Scientist: What is the starting design, and how does it sit?

Colleague: It is a 93-residue minibinder against a DUF1059 domain-containing protein from a Deltaproteobacteria bacterium. Every structure and outcome here is a computed prediction, with no binding measurements behind it.

The target sequence is MEPNNTSPVFAVSCAKCRVILLTTPRITDPELQGMEKHLRLRHPDVRLSRVPALGEILDHYRVTPSQQ

The binder starts as SPAEKRAEAQFIARNAVYWVARGRPAVAAEFVKELSKNFGRAAAVEEVRSTKTTLRVTFRGGAVFTVSSRVREGSRAYRRAIRRFVRLFLRAL

Backbone model:
């Protein structure tokens, strides 16, 4: 009937430019590094802290189920 | 839809339990708060606290979820923690 052990996959998109950076069942260090890098390179006006908190990064992203 | 709510709860749970198992319960606490807000479900989560080794989430209605960094990724206890979080989160919606 339905996939059993399938982890739901979510898209992480930038709220400012709408780019979908990644799709993932889980946000780990590589995902966070890519999200931080995108903000620093494409949106320097955000002015992230030198060591940004998760909320500081996530405030600029939308997380949505993939394939809605 | 109920399927979307379950997928959201599963995503939050997987992130939270993963980070606790990595010895980072403060990061797990941030994920619970920030993802609940991102999905528009902040009201379901009444309080989130962490120590060096544990995550504690109090849901609307008073139910409490805890998990320790002693849990190993992929273990039966790890999978059980994810399922318990999902169940409690959905009840609090």
């Amino acid at each position: 009937m339905e996939p059993n052990n399938t982890s739901p996959v979510f898209a992480v998109s930038c709220a400012k430019c709408r780019v979908i950076l990644l799709t993932t069942p889980r946000i780990t260090d590589p995902e966070l590094q890519g999200m931080e890098k995108h903000l620093r390179l494409r949106h320097p006006d955000v002015r992230l802290s030198r060591v940004p908190a998760l909320g500081e990064i996530l405030d600029h992203y939308r997380v949505t189920p993939s394939q809605q | 839809s109920p399927a979307e709510k379950r997928a959201e709860a599963q995503f939050i749970a997987r992130n939270a339990v993963y980070w606790v198992a990595r010895g980072r319960p403060a990061v797990a606490a941030e994920f619970v708060k920030e993802l609940s807000k991102n999905f528009g479900r902040a009201a379901a989560v009444e309080e989130v606290r962490s120590t060096k080794t544990t995550l504690r989430v109090t849901f609307r209605g008073g139910a409490v979820f805890t998990v320790s960094s002693r849990v190993r990724e992929g273990s039966r206890a790890y999978r059980r923690a994810i399922r318990r979080f999902v169940r409690l989160f959905l009840r609090a919606l």

The binder's first helix lies along the target's Pro8, Phe10 and the loop from Pro25 to Thr28. Its second helix meets the target's Leu54, Gly55 and the strand around Val63.

Scientist: The first trial takes the binder's Asn15 to Ala. The asparagine touches the target's Arg26 and hydrogen-bonds to the backbone of Ile27. What happens?

Colleague: Predicted affinity is far lower, and no reliable pose emerges. A methyl side chain cannot make that hydrogen bond, which probably helps anchor the helix.

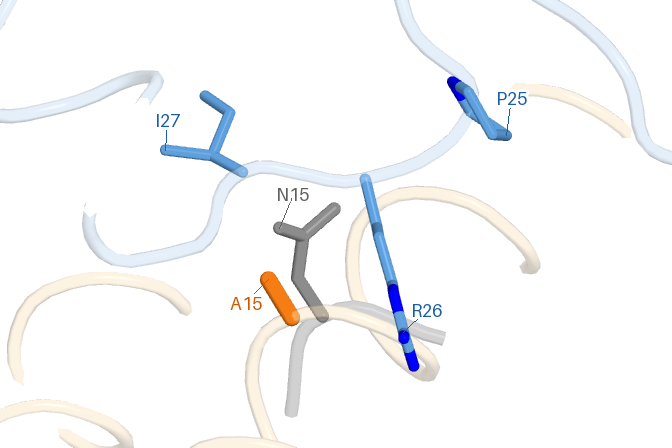
Asn15 to Ala near the target's Pro25, Arg26 and Ile27, with the old side chain gray, the new one orange and target residues blue. Only one of the repeated predictions is pictured each time, with dashes for its possible hydrogen bonds; the text goes by what most predictions agree on, which may be fewer bonds.

Scientist: What about the binder's Val27 to Asp? The valine has no steady contact with the target.

Colleague: It scores below the baseline, still the starting design. Aspartate meets the target's Leu54, and the binder's Glu30 loses its hydrogen bond to that residue's backbone. A charge beside leucine may cost more than a new salt bridge elsewhere repays.

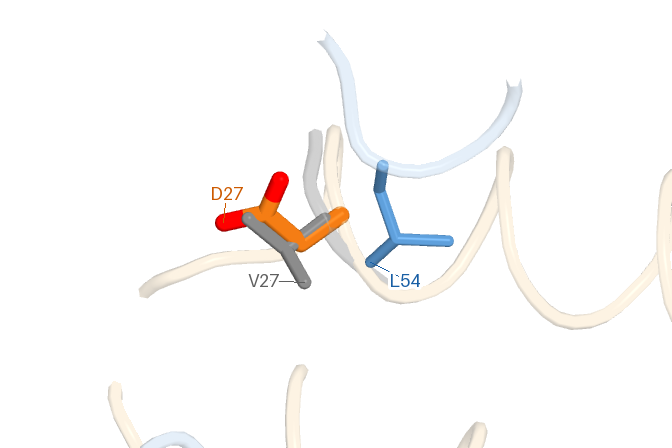
Val27 to Asp beside the target's Leu54.

Scientist: Next is Phe11 to Leu. This first-helix ring rests against the target's Phe10, Pro25, Ile27 and Val63.

Colleague: The calculation favors it, and it becomes the baseline. Leucine contacts the target's Pro8, Val9, Phe10 and Pro65, while the binder's Arg14 gains a hydrogen bond to the Pro8 backbone. The smaller side chain seems to let the helix settle toward those prolines.

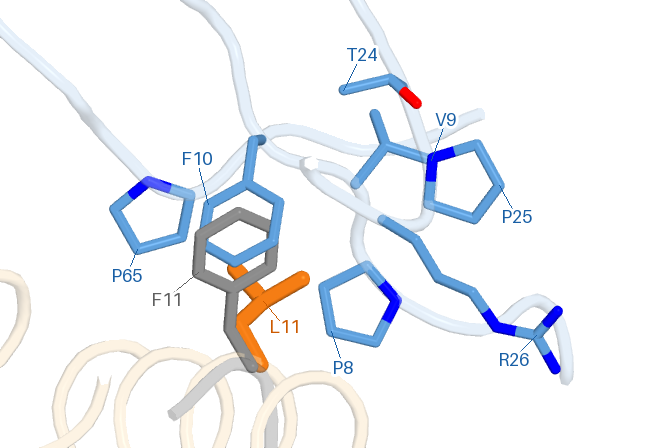
Phe11 to Leu with the target's Pro8, Val9, Phe10 and Pro65.

Scientist: And Phe39 to Tyr, on the second helix? The phenylalanine touches the target's Phe10, Val63, Thr64 and Pro65.

Colleague: It is predicted to bind much more weakly. Tyrosine hydrogen-bonds to the Val63 backbone but loses the other partners. Accommodating the hydroxyl may pull the ring out of its niche.

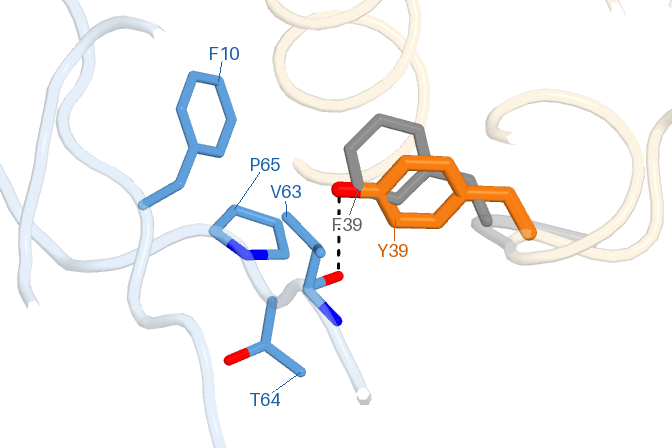
Phe39 to Tyr with the target's Phe10, Val63, Thr64 and Pro65.

Scientist: How does Phe31 to Met fare? That second-helix ring lies against the target's Ile27, Leu32 and Leu54.

Colleague: It scores far below the baseline, with no dependable placement. Methionine is hydrophobic too, but a flexible chain probably covers this patch less well than a flat ring.

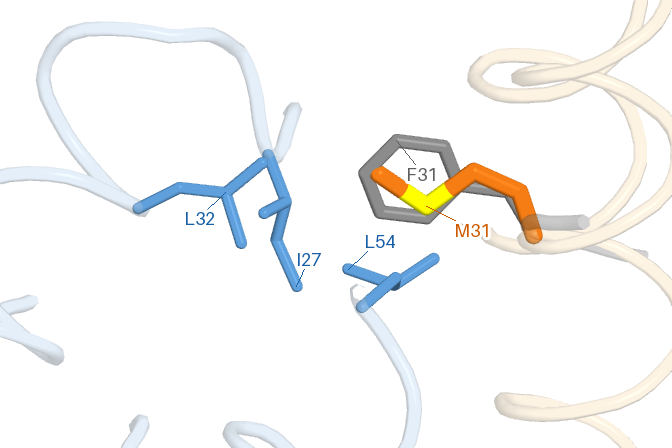
Phe31 to Met with the target's Ile27, Leu32 and Leu54.

Scientist: Then Asn38 to Asp. The asparagine touches the target's Val63 and hydrogen-bonds to the backbone of Leu58, Tyr61 and Val63.

Colleague: The calculation strongly disfavors it, and the pose is uncertain. Aspartate has nearly the same shape but cannot donate hydrogen bonds, and its charge would likely face backbone carbonyls.

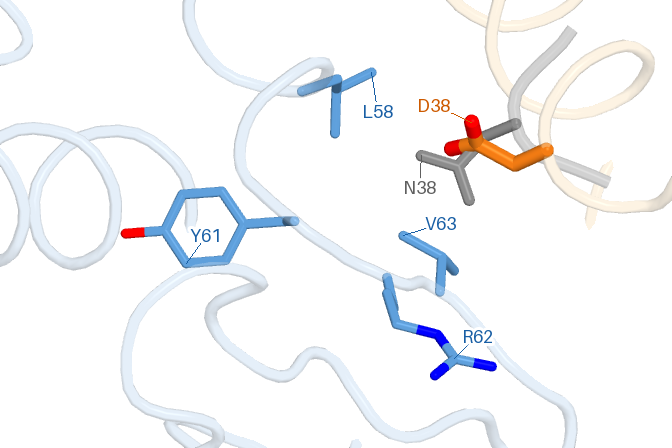
Asn38 to Asp with the target's Leu58, Tyr61, Arg62 and Val63.

Scientist: What of Phe31 to Leu, where the ring meets the target's Ile27, Leu32 and Leu54?

Colleague: Predicted affinity is much lower, without a trustworthy pose. Together with methionine, this suggests that hydrophobic character alone is not enough here.

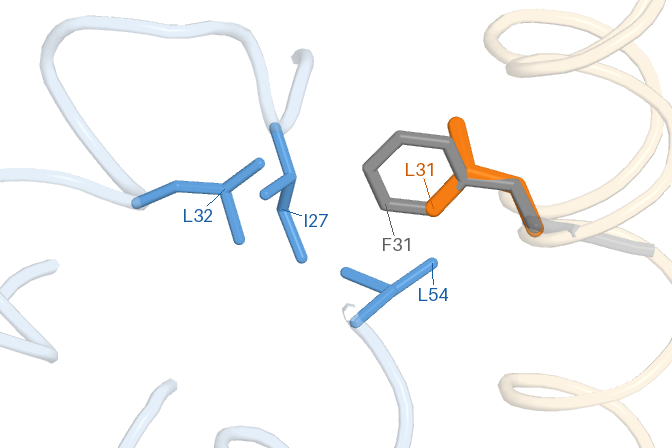
Phe31 to Leu, laid onto the earlier design's pose, with the target's Ile27, Leu32 and Leu54.

Scientist: Now Tyr18 to Phe, on the first helix. The tyrosine leans on the target's Arg26 and Thr28.

Colleague: That is predicted to diminish binding greatly. Phenylalanine keeps the same partners, and the binder's Lys37 even gains a salt bridge to the target's Asp59, so the contacts don't explain the drop.

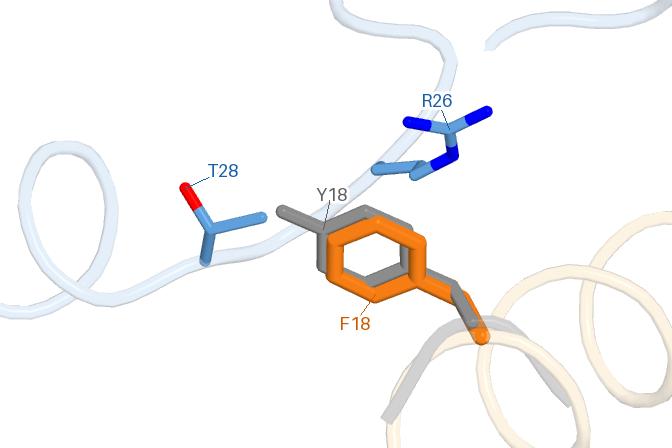
Tyr18 to Phe with the target's Arg26 and Thr28.

Scientist: What about Asn38 to Tyr, replacing the amide bonded to the target's backbone at Leu58, Tyr61 and Val63?

Colleague: It scores far below the baseline, and the model cannot place it with confidence. A bulky ring probably cannot reproduce the compact amide's hydrogen bonds.

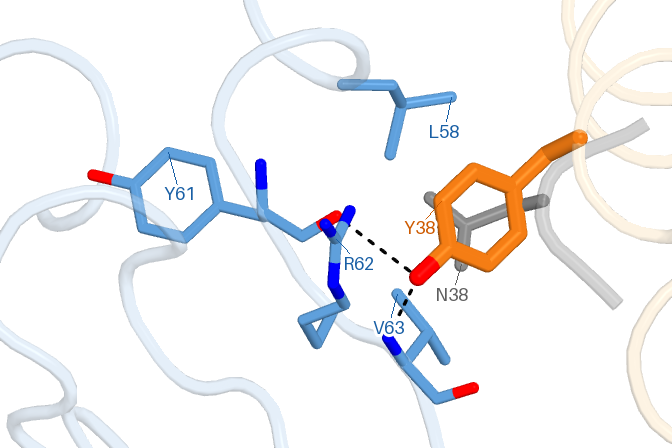
Asn38 to Tyr with the target's Leu58, Tyr61, Arg62 and Val63.

Scientist: And Arg14 to Met? The arginine hydrogen-bonds to the backbone of the target's Pro8.

Colleague: Binding is predicted to be much weaker. Methionine touches Pro8 without the bond, and the binder's Ala7 and Glu8 leave the target's Pro65. Despite new contacts elsewhere, the helix seems to miss its polar tether.

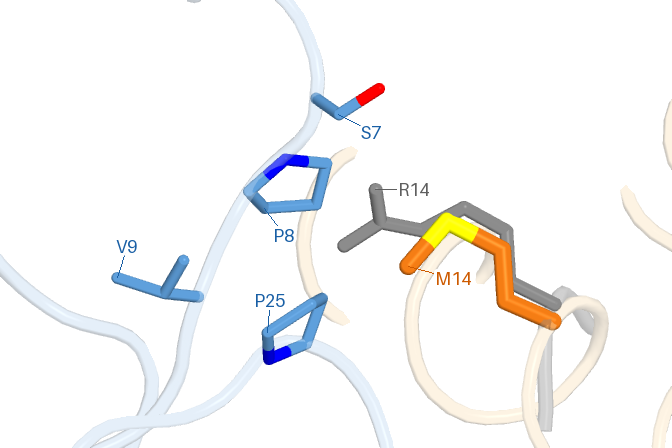
Arg14 to Met with the target's Ser7, Pro8, Val9 and Pro25.

Scientist: Next, Phe39 to Leu, at the ring touching the target's Phe10, Val63, Thr64 and Pro65.

Colleague: It is heavily disfavored by the calculation. Leucine reaches only Val63, and the binder's Arg14 loses its backbone bond. Like tyrosine, leucine apparently fails to fill the niche as phenylalanine does.

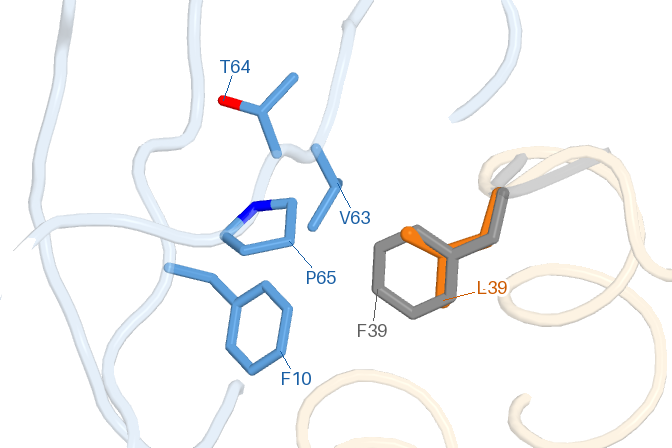
Phe39 to Leu with the target's Phe10, Val63, Thr64 and Pro65.

Scientist: How about Phe31 to Arg, against the target's Ile27, Leu32 and Leu54?

Colleague: Predicted affinity is far lower, with no convincing pose. The edit removes the ring and probably forces a charge into a nonpolar patch.

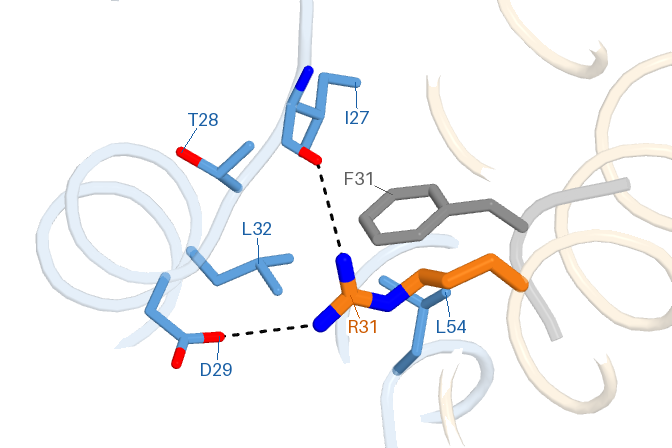
Phe31 to Arg with the target's Ile27, Asp29, Leu32 and Leu54.

Scientist: Then Asn15 to Gln. In the baseline, the asparagine touches the target's Phe10 and hydrogen-bonds to the Ile27 backbone.

Colleague: This is predicted to boost binding and is carried forward. Glutamine keeps those interactions and also rests against Ile27. Its extra methylene likely adds packing while preserving the amide that alanine lacks.

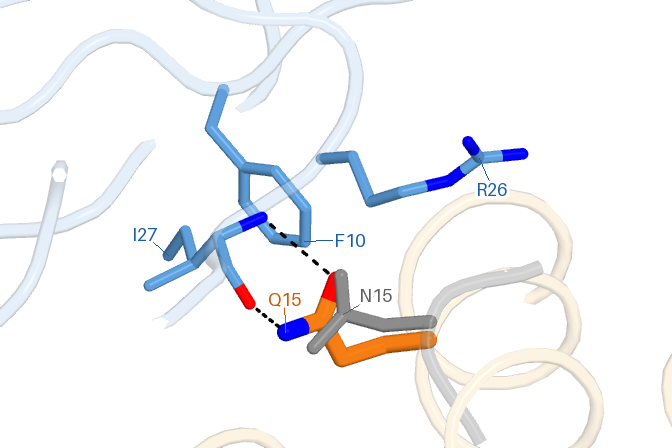
Asn15 to Gln with the target's Phe10, Arg26 and Ile27.

Scientist: And Trp19 to Tyr? This first-helix tryptophan touches the target's Thr28 and also hydrogen-bonds to the Ile27 backbone.

Colleague: It scores above the baseline and takes its place. Tyrosine keeps the bond but gives up Thr28, and some other contacts disappear. A smaller ring may fit more easily, though the contacts offer no clear explanation.

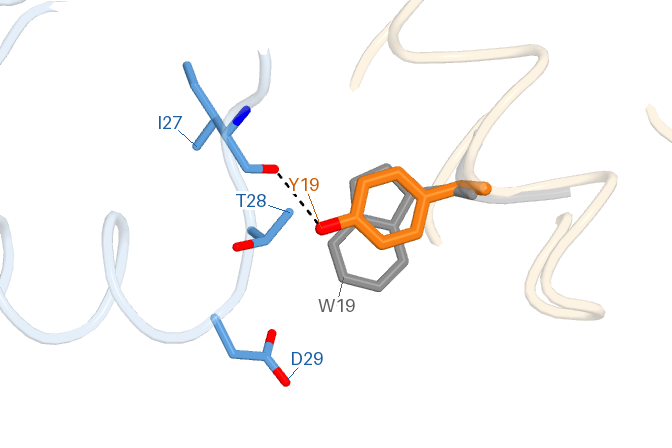
Trp19 to Tyr with the target's Ile27, Thr28 and Asp29.

Scientist: What does Leu11 to Phe do in this setting? The leucine touches the target's Pro8, Val9, Phe10 and Pro65.

Colleague: The reversal is predicted to bind more weakly. The ring returns toward the target's Pro25 and Ile27, while the binder's Ala7 and Glu8 lose Pro65. That supports the idea that leucine seats this end of the helix better.

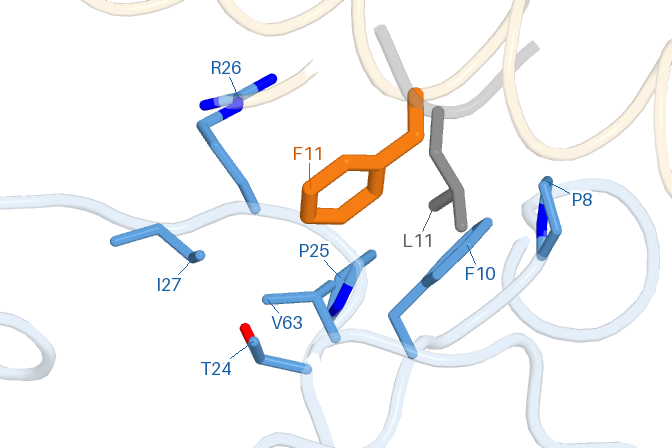
Leu11 to Phe with the target's Pro8, Phe10, Pro25, Ile27 and Val63.

Scientist: Now Tyr19 to Phe, removing the hydroxyl bonded to the target's Ile27 backbone.

Colleague: It scores about level with the baseline, so tyrosine stays. Phenylalanine touches the target's Thr28 instead. The hydrogen bond appears dispensable, and ring size may matter more.

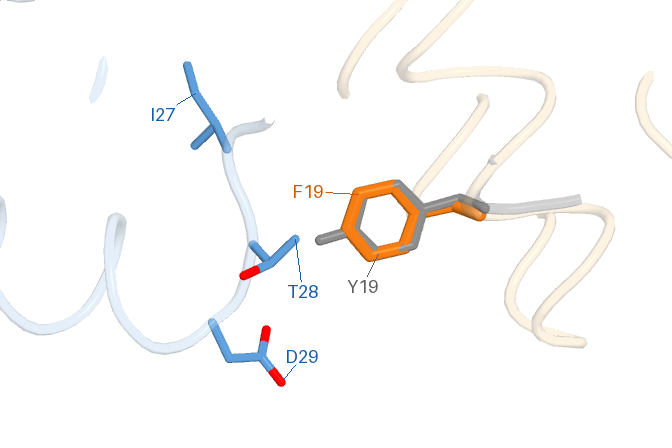
Tyr19 to Phe with the target's Ile27, Thr28 and Asp29.

Scientist: And Tyr18 to Trp? The tyrosine now contacts only the target's Arg26.

Colleague: Predicted affinity is essentially unchanged, and the edit is not kept. Tryptophan touches both Arg26 and Thr28. Unlike phenylalanine, it shares with tyrosine a polar group on the ring, which might matter, although no hydrogen bond to the target shows up.

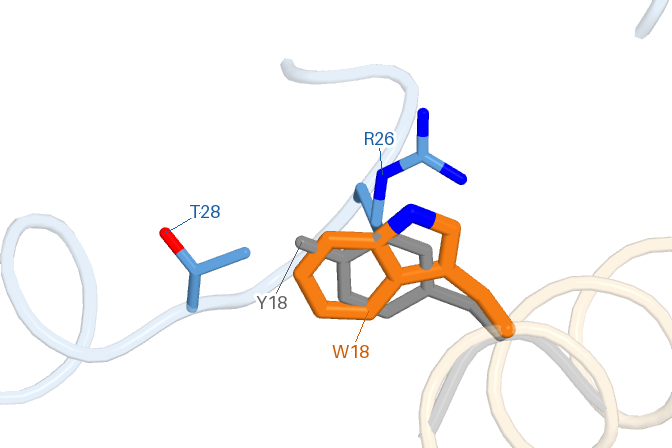
Tyr18 to Trp with the target's Arg26 and Thr28.

Scientist: What about Tyr18 to Arg, replacing that same ring on the target's Arg26?

Colleague: The calculation disfavors it. The new arginine sits close to Arg26, so repulsion between positive charges probably replaces a useful ring contact.

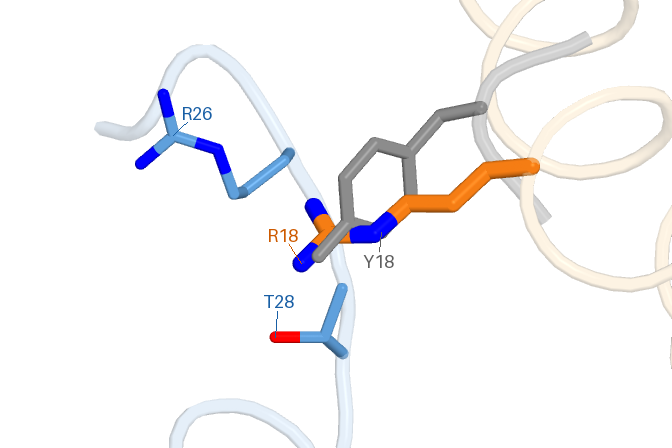
Tyr18 to Arg with the target's Arg26 and Thr28.

Scientist: And Glu4 to Gln? The glutamate, early in the first helix, only grazes the target's Pro65.

Colleague: Predicted binding stays about the same, so the baseline stands. Glutamine also just brushes Pro65, suggesting that the charge matters little at this edge.

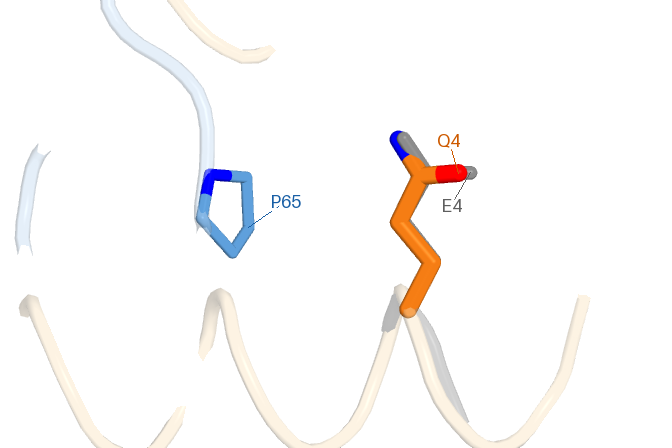
Glu4 to Gln near the target's Pro65.

Scientist: Which design comes out best overall?

Colleague: The one carrying Phe11 to Leu, Asn15 to Gln and Trp19 to Tyr. It scores far above the start, with a confidently predicted interface.

Its sequence is SPAEKRAEAQLIARQAVYYVARGRPAVAAEFVKELSKNFGRAAAVEEVRSTKTTLRVTFRGGAVFTVSSRVREGSRAYRRAIRRFVRLFLRAL

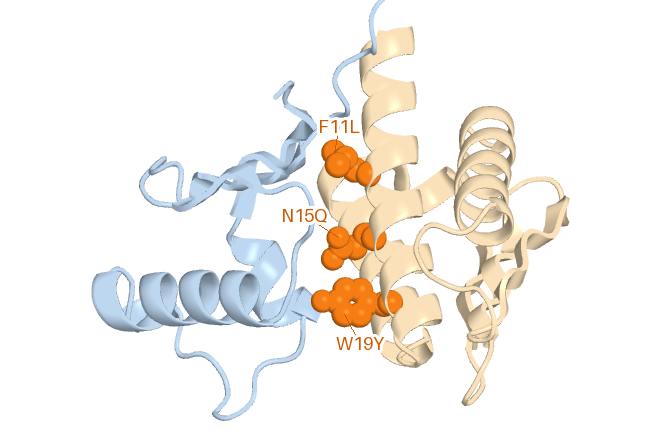
The final complex, with the target pale blue, the binder pale orange and side chains that differ from the start as orange spheres.

Scientist: So what does this target want from a binder?

Colleague: The predictions favor hydrophobic side chains of the right shape, flanked by hydrogen bonds to the target's backbone. On the binder, that means leucine at 11 against the target's Pro8, Phe10 and Pro65, phenylalanine at 31 against Ile27 and Leu54, and phenylalanine at 39 by Val63. The backbone bonds come from the binder's Arg14, Gln15 and Asn38. Position 18 suits tyrosine or tryptophan beside the target's Arg26, and position 19 suits tyrosine or phenylalanine.

The predictions argue against losing the hydrogen-bond donors at binder positions 14, 15 or 38, adding bulk at 11 or 38, or replacing the rings at 31 and 39, even with close relatives. They also disfavor phenylalanine at 18, a positive charge facing the target's Arg26, and a charge against its Leu54.